The target is a DUF3841 domain-containing protein from Oribacterium sp. oral taxon 078.

Target sequence: MKRELWTVQNKRVLEELLSSGCYRVKRSYVMEKYGESAWIFQTAYDFFLRELRSRIAAPEGAESPVWLFSDSQSLFRAEGEILMRLEISREELLFFDARDWNRVLNLSYLGGEEERERFRRELLRQGIRSEESVFQSAFYPLQRAKIQKSWRRLFEAEEEAIGKSYRQAASWQLKREWLMDYSVL

Starting minibinder: MTLKEELFEFLEELRKNRHKYTDFEAIEMIKEFYRELKEKYPDDDVSEDELTLLIVQFLQRADR

Predicted starting complex, target first:
Amino acid sequence: MKRELWTVQNKRVLEELLSSGCYRVKRSYVMEKYGESAWIFQTAYDFFLRELRSRIAAPEGAESPVWLFSDSQSLFRAEGEILMRLEISREELLFFDARDWNRVLNLSYLGGEEERERFRRELLRQGIRSEESVFQSAFYPLQRAKIQKSWRRLFEAEEEAIGKSYRQAASWQLKREWLMDYSVL
Amino acid sequence: MTLKEELFEFLEELRKNRHKYTDFEAIEMIKEFYRELKEKYPDDDVSEDELTLLIVQFLQRADR
């Protein structure tokens, strides 16, 4: 069925949504933001995009997700930005815990607290100081595989089991008909 | 003035200057400023989980 979601974005996102009927993110825009650490974010986003694409068919021209939030109270607000409230069919959405996504963005092992601590100790015993450095070298393929395998857990939690303030969703686009209201902050 | 209020002002200013920094640089600036604020406001109510959420949000918003 439908879900109520929020996002805070610059006014150009709203302008494009209202004028064109949809808003989709171009890959070139995202790539410009990565700079010298591009490979770190690229690794994490490549994983996310593979998972998103396997679950939701990307419409023409959609190259990166639009990020959505289940709780408007958890969103930081800045003057001049637009808070949008949306109602979107569940089939358009991939839900996840923002805290788990942050671990993937840092190329970190994803699991329960005890499991993560155990993995960190194993790396230290092997002289490896960080999960990030595992990806910088060709010498740690087993450790890299363990980390990447753990990322499958990002989408295993049931939507409602994720605390609302951390429950995010990804969609390939925004559509004008999904917009219920908006306010200038 | 609270830790949260100062952090939000910093985030707003950083978004105005977003073009000057990569995502990685912006994340490190946010983390460093948070550490400074924790020293200034040692008993304030912004948790590491809340900081994580703010960083994730910052990365997910379109540039101006």
């Amino acid at each position: 069925m439908k879900r109520e979601l929020w996002t805070v974005q610059n006014k150009r996102v709203l302008e494009e949504l209202l004028s064109s009927g949809c808003y989709r993110v171009k890959r070139s825009y995202v790539m410009e933001k990565y700079g010298e650490s591009a490979w770190i974010f690229q690794t994490a986003y490549d994983f996310f995009l593979r998972e998103l694409r396997s679950r939701i068919a990307a419409p023409e021209g959609a190259e990166s997700p639009v990020w959505l939030f289940s709780d408007s109270q958890s969103l930081f607000r800045a003057e001049g930005e637009i808070l949008m409230r949306l109602e979107i069919s569940r089939e358009e959405l991939l839900f996840f815990d923002a805290r788990d996504w942050n671990r993937v963005l840092n190329l970190s092992y994803l699991g329960g607290e005890e499991e993560r601590e155990r993995f960190r100790r194993e790396l230290l015993r092997q002289g490896i100081r960080s999960e990030e450095s595992v990806f910088q070298s060709a010498f740690y393929p087993l450790q890299r595989a363990k980390i990447q395998k753990s990322w499958r857990r990002l989408f295993e939690a049931e939507e409602e089991a994720i605390g609302k303030s951390y429950r995010q969703a990804a969609s390939w686009q925004l559509k004008r008909e999904w917009l219920m209201d908006y306010s200038v902050l | 003035m609270t830790l949260k209020e100062e952090l939000f002002e910093f985030l707003e200013e950083l978004r105005k200057n977003r073009h000057k920094y990569t995502d990685f640089e912006a994340i490190e600036m946010i983390k460093e400023f948070y550490r400074e604020l924790k020293e200034k406001y040692p008993d304030d109510d912004v948790s590491e989980d809340e900081l994580t959420l703010l960083i994730v949000q910052f990365l997910q918003r379109a540039d101006r």

All structures and changes in binding described here are computed predictions, and none has been checked by experiment.

## Round 1: D23Y + T52Y

In the binder's second helix, D23 lies against target K33 and F41 and shares a backbone hydrogen bond with K33. T52, in the third helix, touches target N102. The double mutant is predicted to bind worse than the parent, here the starting design. Y23 gives up K33 and hydrogen-bonds to target S37, L105 and N106, while Y52 only grazes N102 and R103. The new bonds may not repay the lost contacts, but either mutation could be responsible.

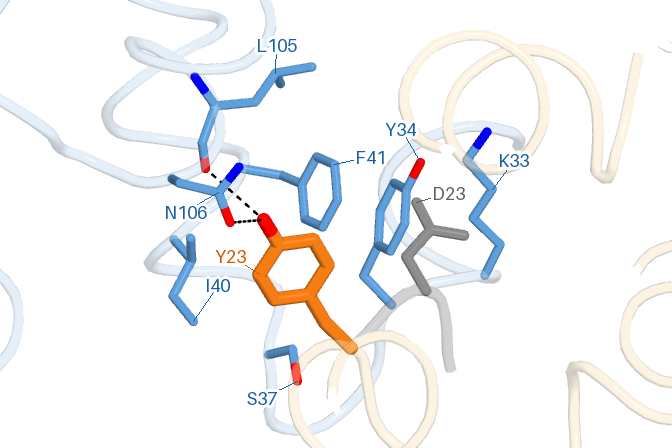
D23Y near target K33, F41, L105 and N106, with the old side chain gray, the new one orange and target residues blue. These views use one predicted model apiece and draw its polar contacts as dashes; some don't hold up in repeat predictions, and the text doesn't count them.

## Round 2: V56Y + R61K

V56, in the third helix, rests on target N102. R61, in the binder's C-terminal tail, touches target V8 and F76, hydrogen-bonds to K33 and the F76 backbone, and forms a salt bridge with E81. Predicted binding is much weaker, and the variant has no reliable placement. Lysine keeps the charge but lacks arginine's flat, branched set of hydrogen-bond donors, which may matter here, as may tyrosine's bulk.

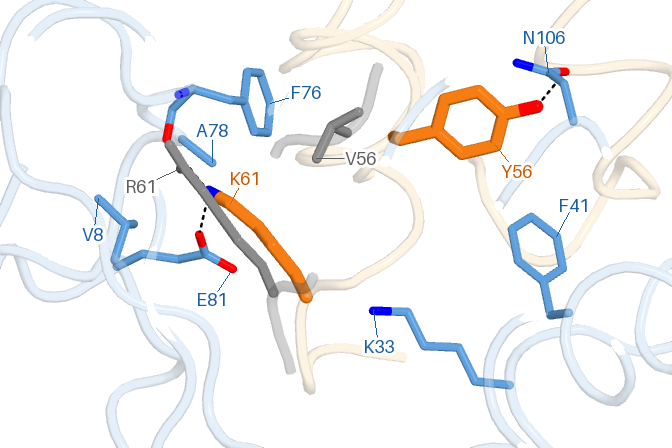
R61K and V56Y with target V8, F76, E81 and N106.

## Round 3: Q60M + A62D

Binder Q60 sits against target W67 and hydrogen-bonds to Q168, while the backbone of binder A62 bonds to target Q9. The modelled interaction gets weaker. The binder shifts, M60 lies among target W67, W101 and L105, and D62 makes only glancing contacts. Losing both hydrogen bonds probably outweighs methionine's added nonpolar contact.

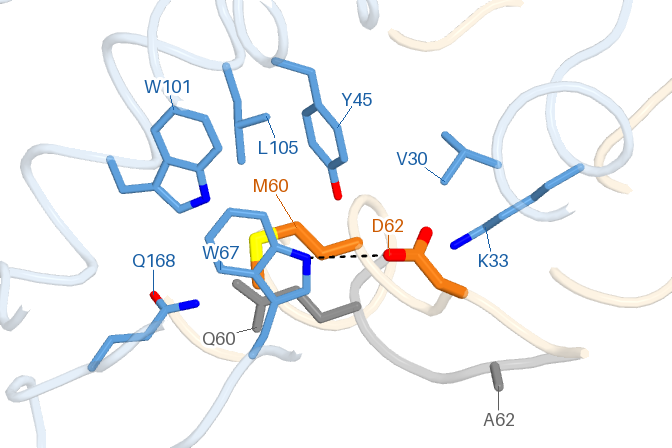
Q60M and A62D with target W67, W101, L105 and Q168.

## Round 4: R15L

R15, in the binder's first helix, leans on target F76 and forms a salt bridge with E81. The leucine variant scores below the parent. L15 still touches F76, but the bridge is gone and binder F58 also leaves F76. In this background, leucine seems to give up a charge pair for a contact arginine already supplies.

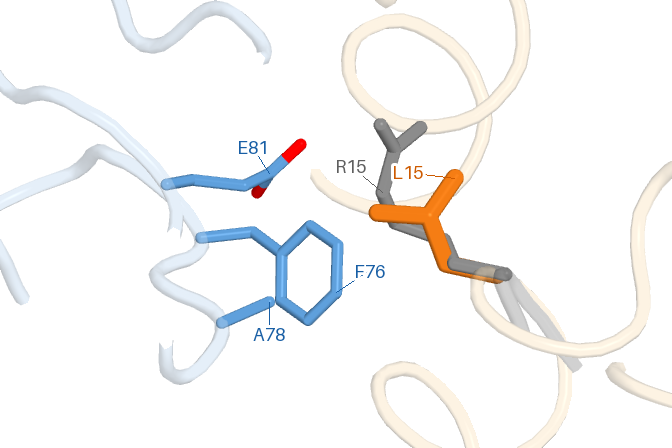
R15L beside target F76, A78 and E81.

## Round 5: Q57L + Q60T

Both glutamines belong to the third helix. Q57 nestles among target F69, L75 and F76 and hydrogen-bonds to the S74 and F76 backbones, while Q60 engages target W67 and Q168. This variant is expected to be a much weaker binder, and it finds no dependable pose. Leucine's side chain cannot hydrogen-bond and threonine has less reach, so polar anchors are probably lost, though the two effects cannot be separated.

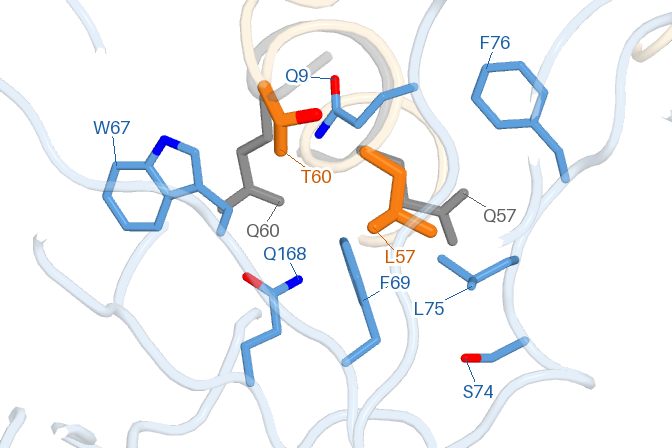
Q57L and Q60T laid onto the parent's pose, near target W67, S74, F76 and Q168.

## Round 6: L11F + R64A

L11, in the first helix, touches target F76, and the binder's last residue, R64, makes a backbone hydrogen bond to target R12. The pair scores far below the parent. F11 stays on F76, but binder R15 loses that contact, and A64 merely brushes target N10 and R12. Crowding around F76 or a looser tail could explain the drop.

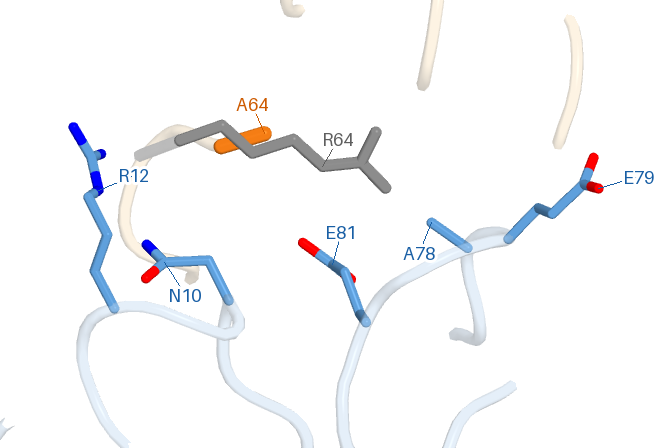
R64A near target N10 and R12.

## Round 7: R61I

This mutation changes only the binder arginine that links target V8, K33, F76 and E81. Predicted binding is much weaker, with no trustworthy pose. Isoleucine can neither pair with E81 nor donate a hydrogen bond to the F76 backbone. Together with round 2, this suggests that the site needs arginine's reach and hydrogen bonding.

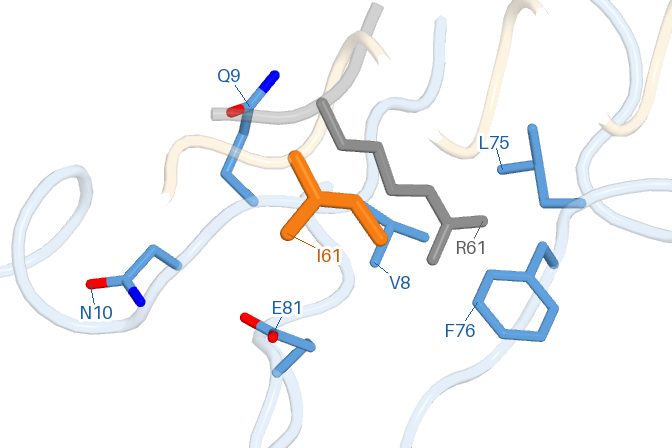
R61I with target V8, F76 and E81.

## Round 8: E12L

E12, in the first helix, touches target A78 and E79 and hydrogen-bonds to the E79 backbone, while sitting near that residue's negative charge. The mutant is predicted to bind far worse and cannot be placed with confidence. The hydrogen bond may be worth more than the charge repulsion costs.

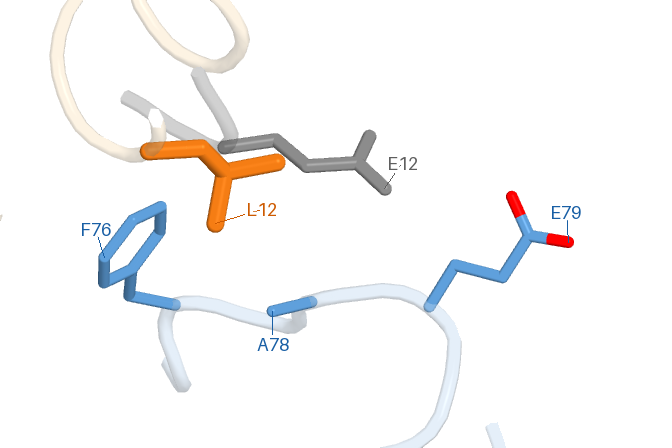
E12L beside target A78 and E79.

## Round 9: E12M + R61N

Binder E12 holds the target's E79 backbone, and binder R61 holds the F76 backbone and E81. With both replaced, the modelled interaction gets much weaker and no convincing complex emerges. Methionine lacks glutamate's carboxylate, and asparagine is short and neutral. Both fit the earlier results at these positions, so either could account for the loss.

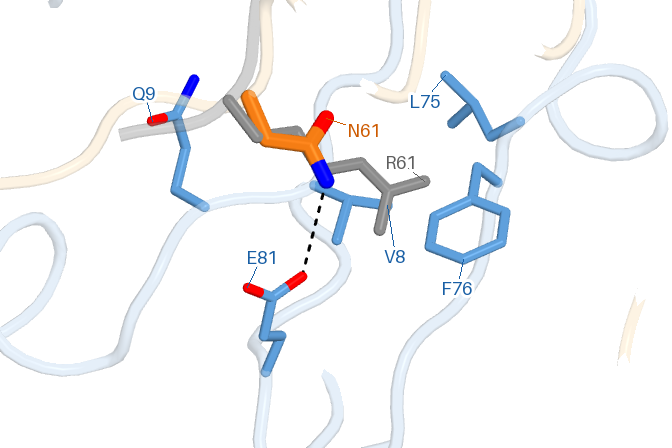
R61N with target V8, F76 and E81.

## Round 10: F8Y + A62I

F8, in the first helix, rests on target F76, and A62, in the tail, offers only its backbone bond to target Q9. The variant is expected to be a stronger binder and becomes the parent. Y8 stays on F76. I62 keeps the backbone bond and adds contacts with target Q9, V13, Y23 and Y29, plausibly filling a nonpolar patch that alanine leaves open, although neither mutation is tested alone. Elsewhere, binder D23 gains a salt bridge with target K33, and binder R15 comes off F76.

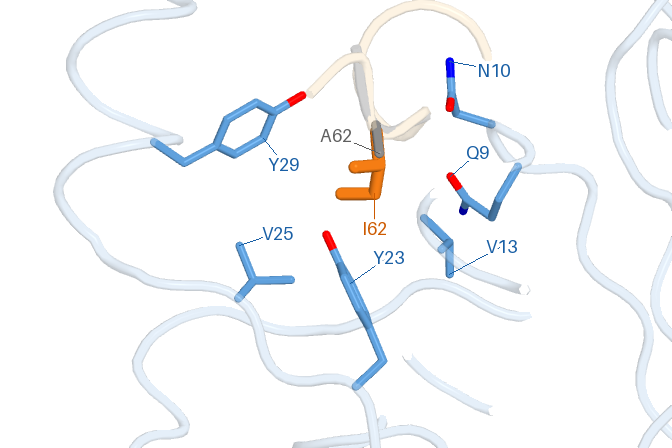
A62I among target Q9, V13, Y23 and Y29.

## Round 11: L54A + L59Q

In the third helix, L54 touches target F76, while L59 touches target F41 and bonds to K33 through its backbone. The result scores below the new parent. A54 hardly reaches F76, and Q59 keeps the backbone bond but loses F41. Less nonpolar cover on the two rings is the likely cost.

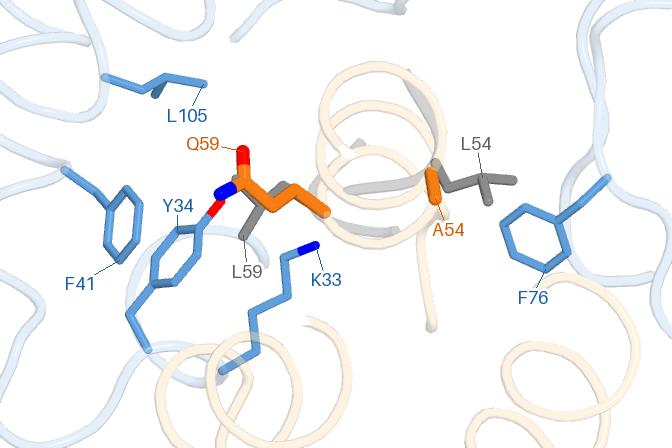
L54A and L59Q with target K33, F41 and F76.

## Round 12: R18E

R18, in the first helix, sits near target K33, another positive charge. Reversing its charge makes predicted binding much weaker. E18 forms no lasting target contact, so no salt bridge replaces the repulsion. The contacts do not explain so large a drop.

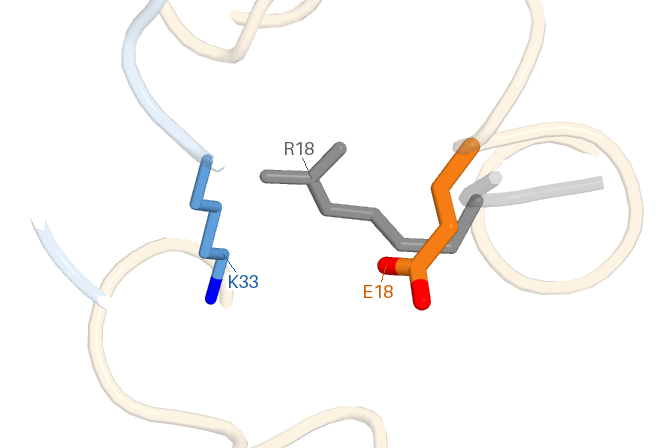
R18E near target K33.

## Round 13: D23S

Binder D23 now touches target K33 and Y34, holding K33 by a salt bridge and a backbone hydrogen bond. The serine variant is predicted to bind far worse. S23 only skims target Y34, S37 and F41, and binder E12 loses its bond to target E79. The acid may help position the binder as a whole.

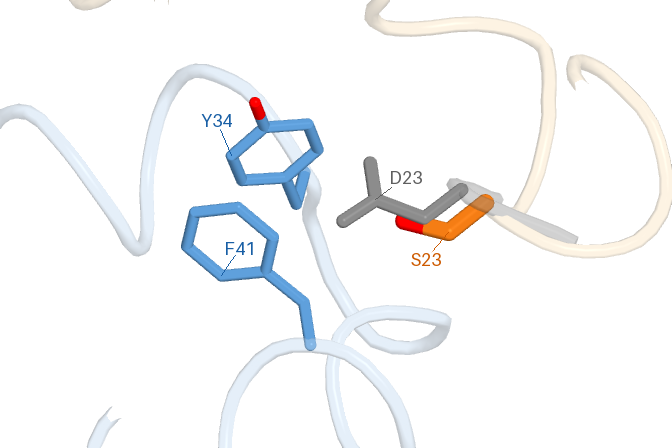
D23S near target Y34 and F41, with the parent laid onto the new pose.

## Round 14: R15L

This mutation is now made in the F8Y + A62I parent, where R15 has only its salt bridge with target E81. The modelled interaction gets stronger, and L15 is carried forward. Leucine restores contact with target F76, and binder R61 settles against E81, as it does in round 4. The difference may be that leucine now adds an F76 contact, whereas earlier it only replaced one.

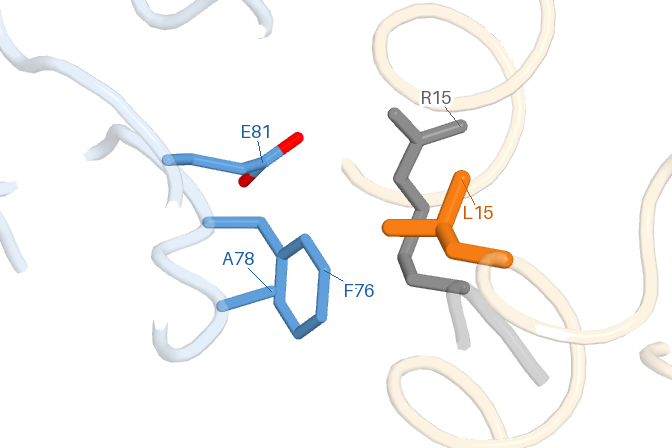
R15L with target F76, A78 and E81.

## Round 15: V56S + I62F

Binder V56 touches target N102. Binder I62 lies against target Q9, V13 and Y23, with backbone bonds to Q9 and N10. The variant scores far below the parent. S56 nearly loses N102, while F62 leaves V13 and N10 and spreads across target Y23, V25, Y29, K33 and W67. The ring may fit less well despite touching more, or the loss may come from serine.

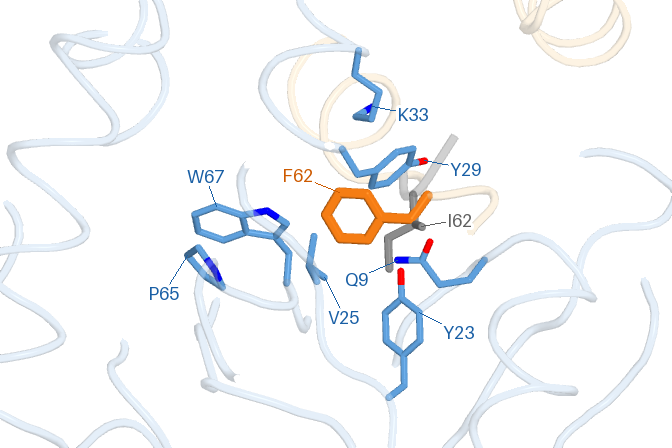
I62F among target Y23, V25, Y29, K33 and W67.

## Round 16: D63K + R64Y

At the binder's tip, D63 hydrogen-bonds to target Y29, and R64 now lies along Y29 and forms salt bridges with target E32 and E36. The double mutant is expected to be a much weaker binder. The pose moves, K63 has no persistent partner, and Y64 touches target R12 instead. The tail's original polar pairings probably help hold it in place.

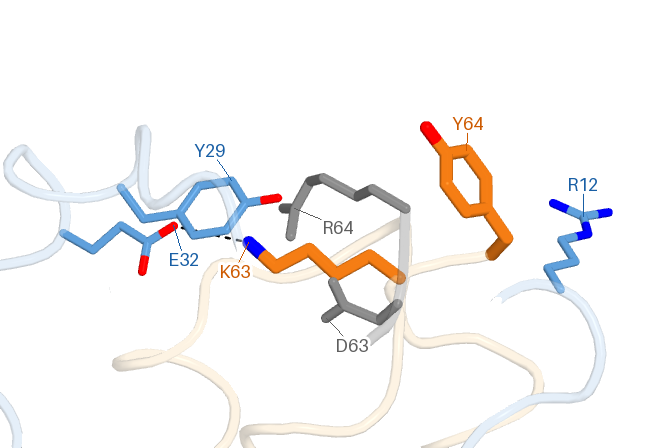
D63K and R64Y near target R12, Y29 and E32, with the parent laid onto the new pose.

## Round 17: Y8R + D23L

Binder Y8 rests on target F76, and binder D23 pairs with target K33 while touching F41. Predicted binding is much weaker. R8 and L23 still reach F76 and F41 respectively, but the binder shifts and loses both the K33 bridge and its E12 bond to target E79. This echoes D23S, though Y8R may contribute.

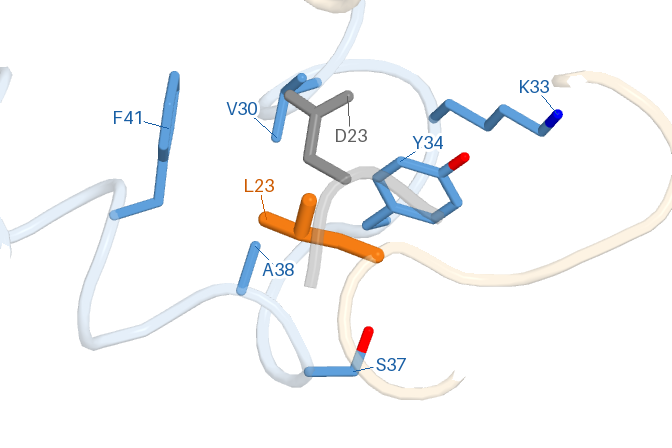
D23L near target K33, Y34 and F41.

## The final design

The best design is the round 14 variant, F8Y + R15L + A62I. It is predicted to bind far better than the start, and its modelled interface is confident.

Final sequence: MTLKEELYEFLEELLKNRHKYTDFEAIEMIKEFYRELKEKYPDDDVSEDELTLLIVQFLQRIDR

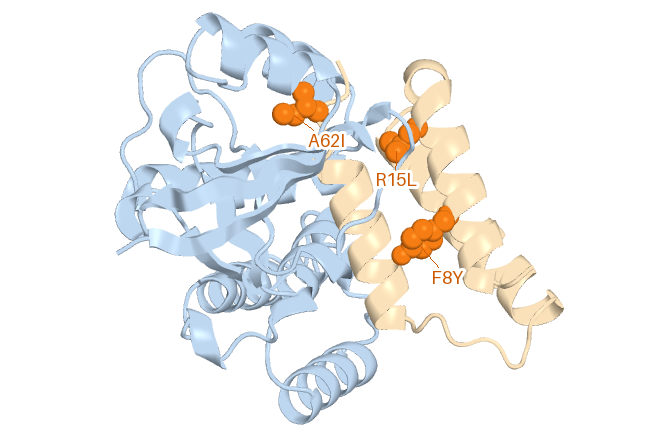
The final complex, with the target pale blue, the binder pale orange and the mutated side chains as orange spheres.

## What the target wants

The predictions favor nonpolar cover for target F76, supplied by binder Y8, L11, L15 and L54, with polar anchors around it. The best-supported anchors are binder R61, reaching target E81 and the F76 backbone, binder E12 at the target's E79 backbone, and binder D23 opposite target K33. Each suffers from a single mutation. Mutations made in pairs also favor glutamine at binder positions 57 and 60, valine at 56, a medium-sized branched nonpolar residue at 62 for target V13 and Y23, and D63 and R64 facing target Y29, E32 and E36.

The predictions discourage trading these polar anchors for nonpolar side chains, or removing like charges on sight, since both E12L and R18E score far below their parents. Extra contacts from a larger ring are no guarantee of a gain. Background also matters, as leucine at binder position 15 is favored only with F8Y + A62I in place.